# Substitutions in a minibinder against the SlyX homolog

The target is the protein SlyX homolog from Gammaproteobacteria.

Target sequence: MNTSDLLNRIDELEIKSQFQEETIDQLNHALTHQQQDILLLKEQVRLLAKRLEDQRQNTDSGISNTIEKPPHY

Starting binder: NYSLAERFALLKELIDEVPSLEPPPPHVAEGQKEVYRYMDEVVEKDEKGELSIIEVMKARVKGIQMAFDLLHEAIMETPEFRKAWLA

Predicted starting complex, target first:
């Protein structure tokens, strides 16, 4: 095994390590963003449940609904 | 920061809430079983120490994405939810 082979192997490991670091950074960014999306999705499901309940009550009582647009992603 | 198990438990609670409001079609229910099976399998591997940190991070990202895709499908395949969502 010669010095040139060792230097090439070190370069390959450094490149691989850099890609792994970049992968970890991308995954951390995605995970942080997904935490916010989970909280927003929970609120949207709650609002949908409320609209379904209000729809049923208004139908039973004969009260007309006011048309509203829900938030979208 | 939540563990993989804690994160997936919160997602399962949310996913369970949607069918309790209005049952989805059978193919969505089968999709839910597949998402839960994936989540259970990767949590078990994590608890056994079989996953690297990168593999845990990838599993979390993938599991959350699968949960979002399932919820979107459940809403769009359930007529009352679809109408409320699109209005």
């Amino acid at each position: 095994m010669n010095t040139s082979d060792l230097l090439n192997r070190i370069d390959e490991l450094e490149i691989k390590s850099q890609f792994q670091e970049e992968t970890i950074d991308q995954l951390n960014h995605a995970l942080t963003h997904q935490q916010q999306d989970i909280l927003l999705l929970k609120e949207q499901v709650r609002l949908l449940a409320k609209r379904l309940e209000d729809q049923r009550q208004n139908t039973d009582s004969g009260i007309s609904n006011t048309i509203e647009k829900p938030p979208h992603y | 920061n939540y563990s993989l198990a804690e994160r997936f438990a919160l997602l399962k609670e949310l996913i369970d809430e949607v069918p309790s409001l209005e049952p989805p079609p059978p193919h969505v229910a089968e999709g839910q079983k597949e998402v839960y099976r994936y989540m259970d399998e990767v949590v078990e591997k994590d608890e056994k120490g079989e996953l690297s940190i990168i593999e845990v991070m990838k599993a979390r990202v993938k599991g959350i994405q699968m949960a979002f895709d399932l919820l979107h499908e459940a809403i769009m395949e359930t007529p009352e939810f679809r109408k409320a969502w699109l209005a």

All structures and outcomes here are computed rather than measured, and real binding may differ.

## Mutant 1: L14W

The starting binder is the first template, the design each mutant is built on and compared with. It has no reliable placement on the target, so the contacts of its helix 1 residue L14 are unknown. Gain, loss or no change from L14W?

Prediction: Loss. The mutant's placement is also uncertain, so contacts cannot explain why.

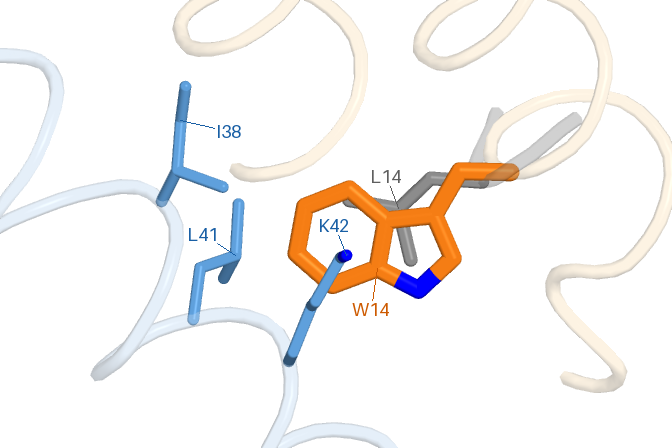
L14W near target I38, L41 and K42 (blue), with the old side chain gray, the new one orange and the old binder overlaid on the new pose. Each close-up shows one of several predicted models, with close polar atoms joined by dashes; the text goes by what most predictions agree on, which may be fewer bonds.

## Mutant 2: M57V

Binder M57, in helix 3, has no established partners. What is the net effect of M57V?

Prediction: A net loss in binding. With the shorter, branched valine, the complex remains unresolved.

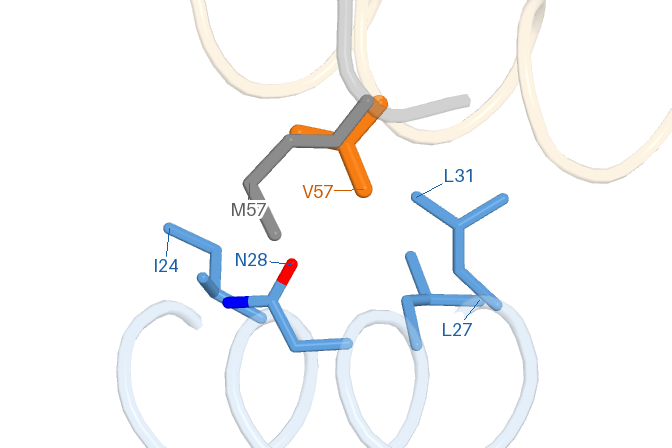
M57V with target I24, L27, N28 and L31.

## Mutant 3: L11W

Binder L11 lies in helix 1, its contacts likewise unknown. Does L11W tend to improve or spoil binding?

Prediction: It tends to spoil it. The bulky ring brings no dependable binding arrangement.

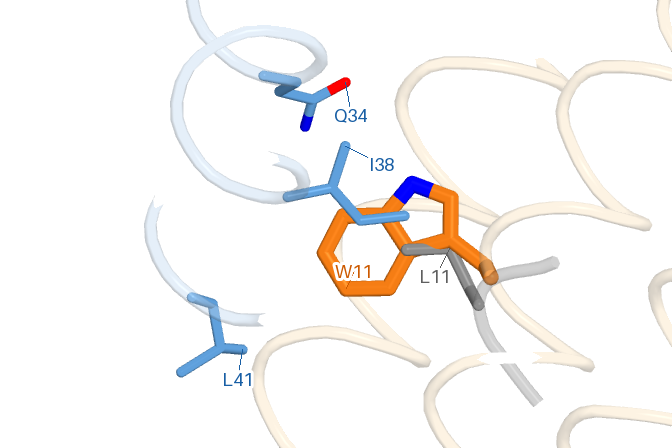
L11W with target Q34, I38 and L41.

## Mutant 4: V61R

Binder V61, in helix 3, has no assignable contacts. Does V61R make a better or a worse binder?

Prediction: A worse binder. Trading a small nonpolar side chain for a long charged one leaves the placement in doubt.

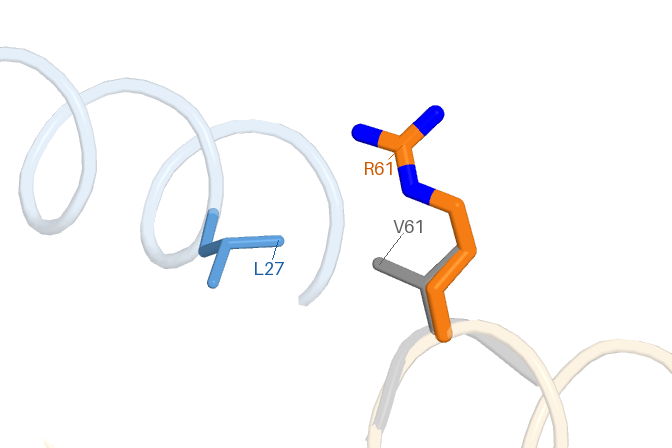
V61R near target L27, with the old binder overlaid on the new pose.

## Mutant 5: F81L/W85L

Binder F81 and W85 are aromatic residues in helix 4, with undetermined partners. How would you characterise the effect of F81L/W85L?

Prediction: Favourable; binding improves. The binder now has a defined position, with L81 against target L52 and a backbone hydrogen bond linking L85 to target R51. Smaller side chains may help helix 4 settle, but this mutant cannot separate the two substitutions. It becomes the template.

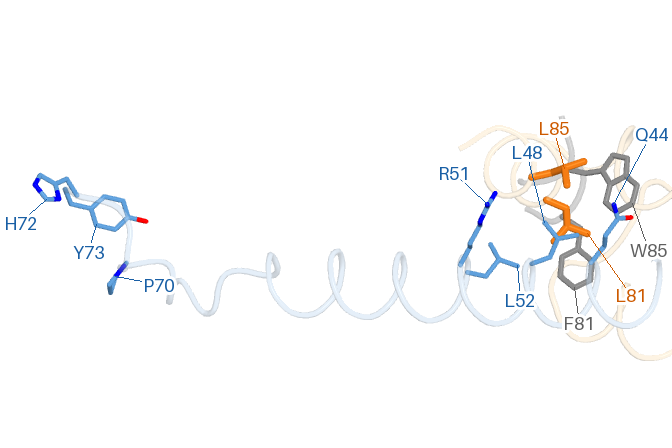
F81L/W85L with target Q44, L48, R51, L52 and H72.

## Mutant 6: L11F

In this template, binder L11 rests against target I38. How does L11F change affinity?

Prediction: Probably lowers it. The binder loses its defined position. As tryptophan also fares worse, aromatic rings may be too bulky here.

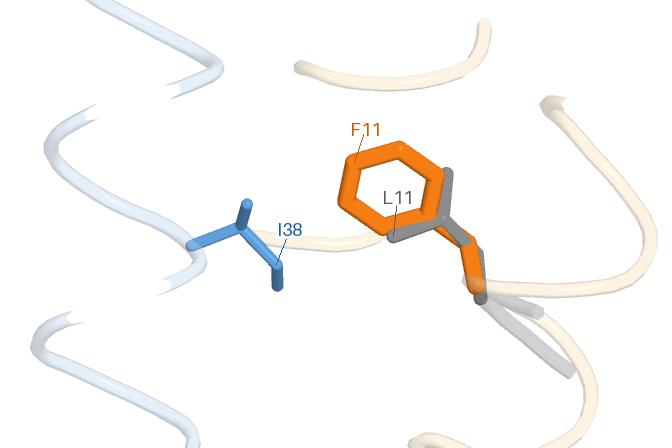
L11F with target I38.

## Mutant 7: L81Y

Binder L81 makes a nonpolar contact with target L52. Gain, loss or no change from L81Y?

Prediction: A large loss. No reliable complex emerges. The designs with phenylalanine here also lack one, suggesting that a ring fits less well than leucine.

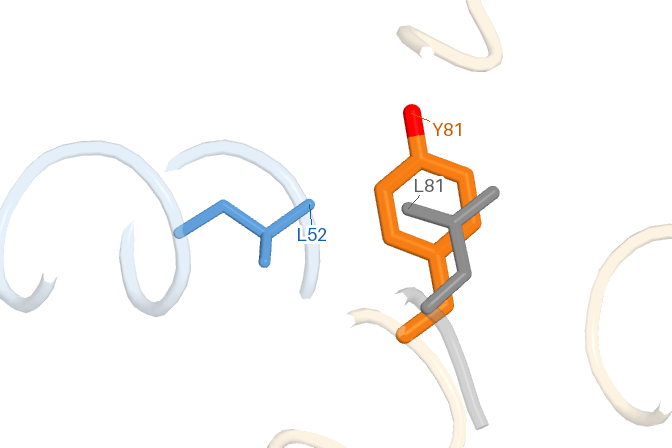
L81Y with target L52.

## Mutant 8: A84Y

Binder A84, in helix 4, touches target L52 and shares a backbone hydrogen bond with target R51. What is the net effect of A84Y?

Prediction: A large net loss in binding. Placement becomes uncertain, perhaps because tyrosine blocks the close approach that alanine allows.

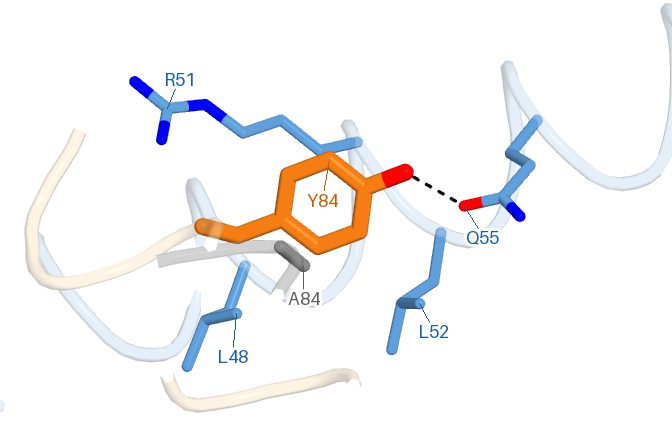
A84Y with target L48, R51, L52 and Q55.

## Mutant 9: V18M

Binder V18, in helix 1, sits against target V45. Does V18M tend to improve or spoil binding?

Prediction: It tends to spoil it badly. No contacts can be trusted. Methionine is also nonpolar, so its greater length may be the problem.

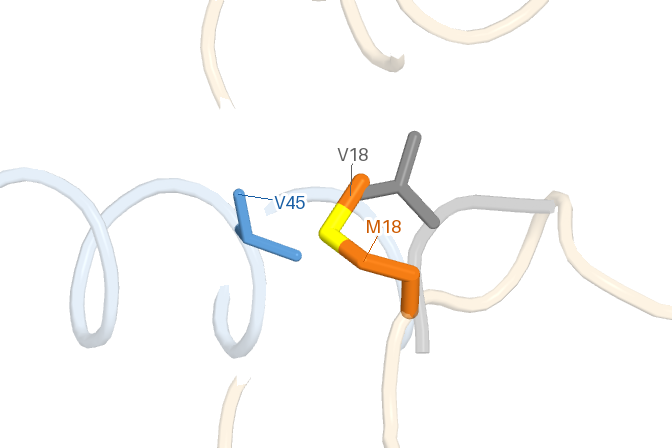
V18M with target V45.

## Mutant 10: I64T

Binder I64, in helix 3, lies against target Q34 and I38. Does I64T make a better or a worse binder?

Prediction: A much better binder. T64 keeps both contacts, while binder R7 gains hydrogen bonds to target Q34 and the L31 backbone, plus contact with I38. Binder L21 and L81 lose touch with target L52.

The smaller, polar threonine may suit the glutamine beside it and leave room for R7. This mutant becomes the template.

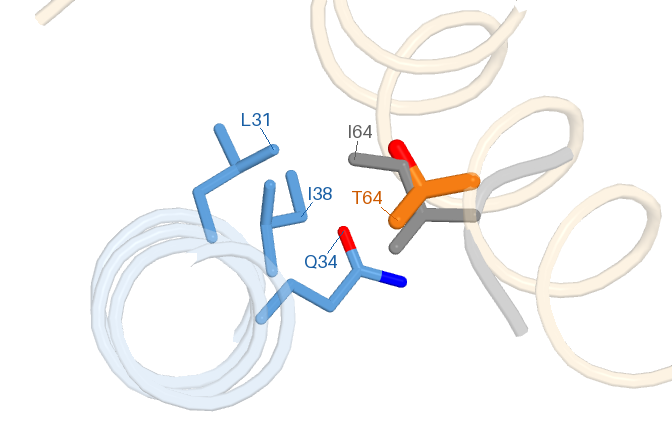
I64T with target L31, Q34 and I38.

## Mutant 11: E80D

Binder E80, in helix 4, only grazes target L52. How would you characterise the effect of E80D?

Prediction: Neutral; binding is about the same. D80 brushes target Q55, and binder E22 loses its salt bridge to target R56. Both changes seem peripheral, and the template keeps E80.

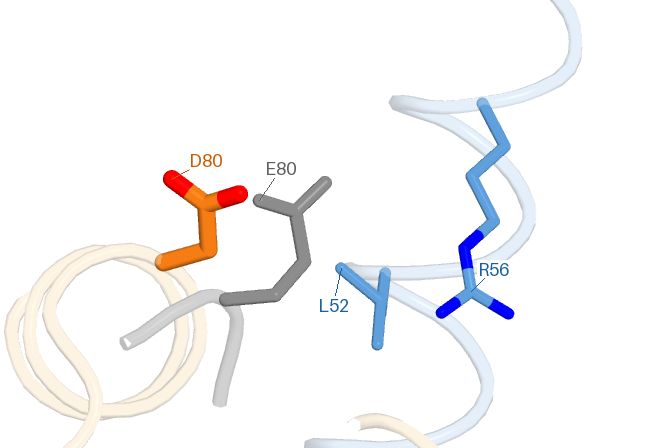
E80D with target L52 and R56.

## Mutant 12: L11F/L14Y

Along binder helix 1, L11 meets target I38, and L14 nestles among target L41, K42 and V45. How does L11F/L14Y change affinity?

Prediction: Probably lowers it sharply. The complex is no longer well defined. Two rings may crowd this surface, although L11F is unfavourable alone in an earlier template, so the share due to L14Y is unclear.

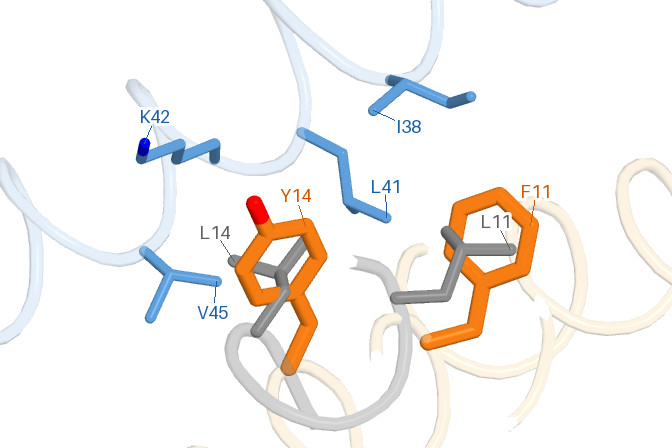
L11F/L14Y with target I38, L41, K42 and V45.

## Mutant 13: Y2E/L14Q

Binder Y2, in a loop, touches target Q35, while binder L14 covers target L41, K42 and V45. Gain, loss or no change from Y2E/L14Q?

Prediction: A large loss. The binder cannot be placed reliably. More polar side chains may give up useful packing, but neither substitution can be blamed individually.

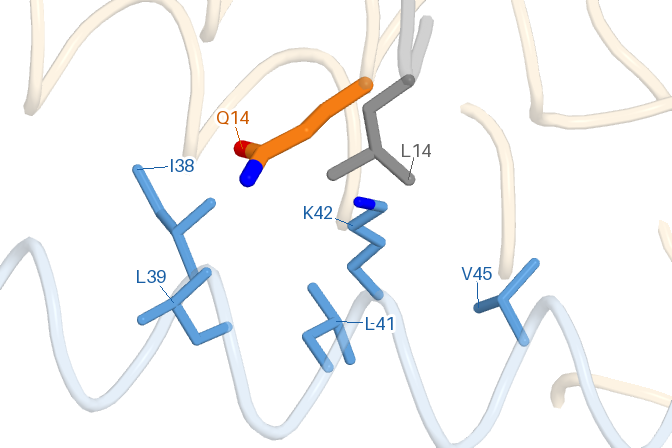
L14Q with target I38, L39, L41, K42 and V45.

## Mutant 14: K83G

Binder K83, in helix 4, makes only glancing contact with target Q55. What is the net effect of K83G?

Prediction: Essentially no net effect. Glycine has no consistent partner, while binder E17 and L81 pick up contacts with target V45 and L52, respectively. The lysine appears to contribute little, but stays in the template.

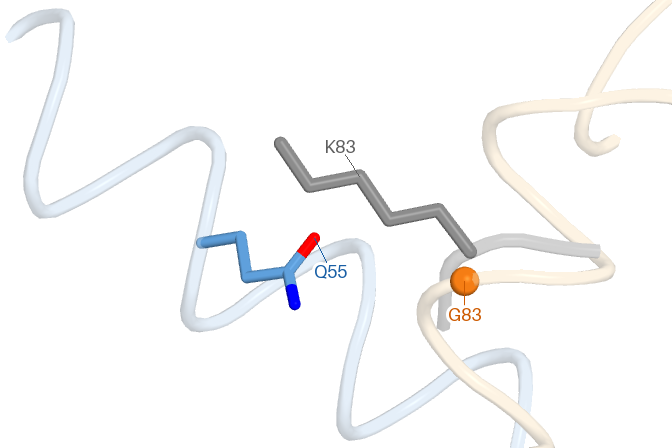
K83G with target Q55.

## Mutant 15: R7E

Binder R7, in helix 1, hydrogen-bonds to target Q34, Q35 and the L31 backbone, and leans on I38. Does R7E tend to improve or spoil binding?

Prediction: It tends to spoil it. E7 merely skims target Q35 and I38. Glutamate is shorter and cannot donate arginine's hydrogen bonds, which probably explains the loss.

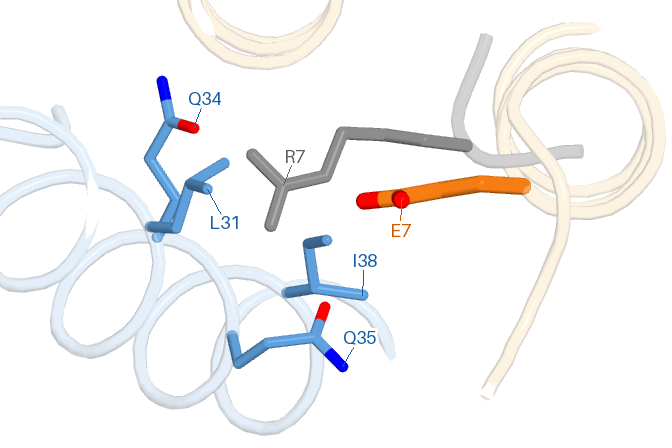
R7E with target L31, Q34, Q35 and I38.

## Mutant 16: L85W

Binder L85, in helix 4, shares a backbone hydrogen bond with target R51. Does L85W, a return to the starting residue, make a better or a worse binder?

Prediction: A better binder. W85 lies against target Q44 and L48, with a backbone hydrogen bond to target H72. Binder L10 gains contact with target I38, binder A84 packs against target R51, and binder E80 forms a salt bridge with target R56. Binder L81 loses contact with target L48.

The broad ring probably covers this patch more fully than leucine. That hints that F81L drives the gain in mutant 5, though the templates differ. L85W is kept.

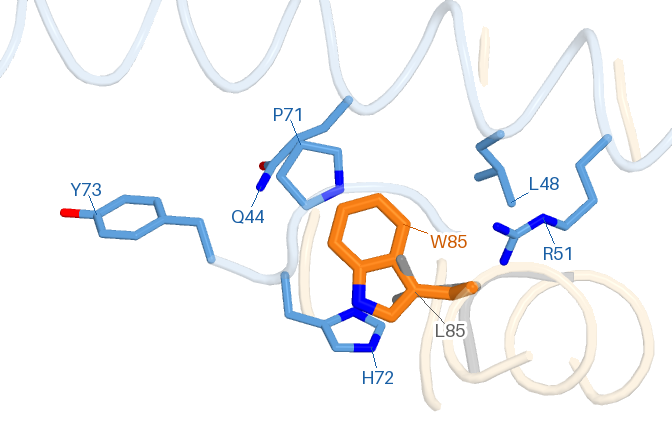
L85W with target Q44, L48, R51, P71, H72 and Y73.

## The I64T/F81L design

Mutant 16 ranks highest and is predicted to bind far better than the starting binder, from which it differs only by I64T/F81L.

Final binder: NYSLAERFALLKELIDEVPSLEPPPPHVAEGQKEVYRYMDEVVEKDEKGELSIIEVMKARVKGTQMAFDLLHEAIMETPELRKAWLA

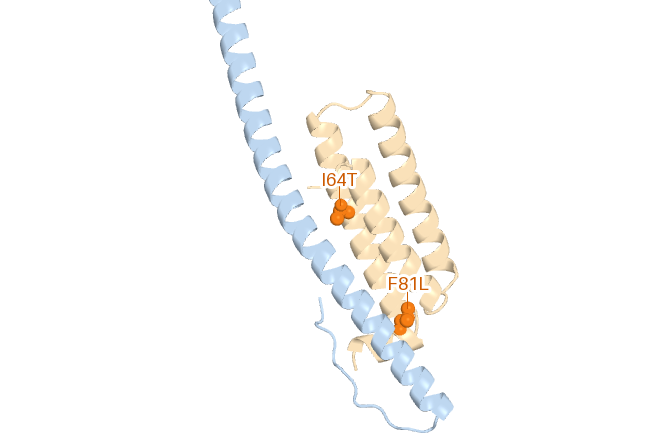
The whole final complex, with the target pale blue, the binder pale orange and the side chains of T64 and L81 as orange spheres.

## What this target wants

The predictions favour nonpolar packing along the target's helical stretch from I24 to L52. Binder helix 1 supplies L11, L14 and V18 against target I38 to V45, where moderately sized aliphatic side chains fare best. Helix 3 supplies M57 and V61, along with contacts from the untested I54, F68, L71 and I75.

Around target Q34, they favour polar partners on the binder: a hydrogen-bonding arginine at 7 and a small threonine at 64. In helix 4, they favour leucine at 81, alanine at 84 and, with L81 and T64 present, tryptophan at 85. Binder positions 80 and 83 tolerate the substitutions tried.

The predictions weigh against aromatic rings at binder positions 11, 14, 81 and 84, methionine at 18, valine at 57, arginine at 61, glutamate at 7 and the polar pair Y2E/L14Q.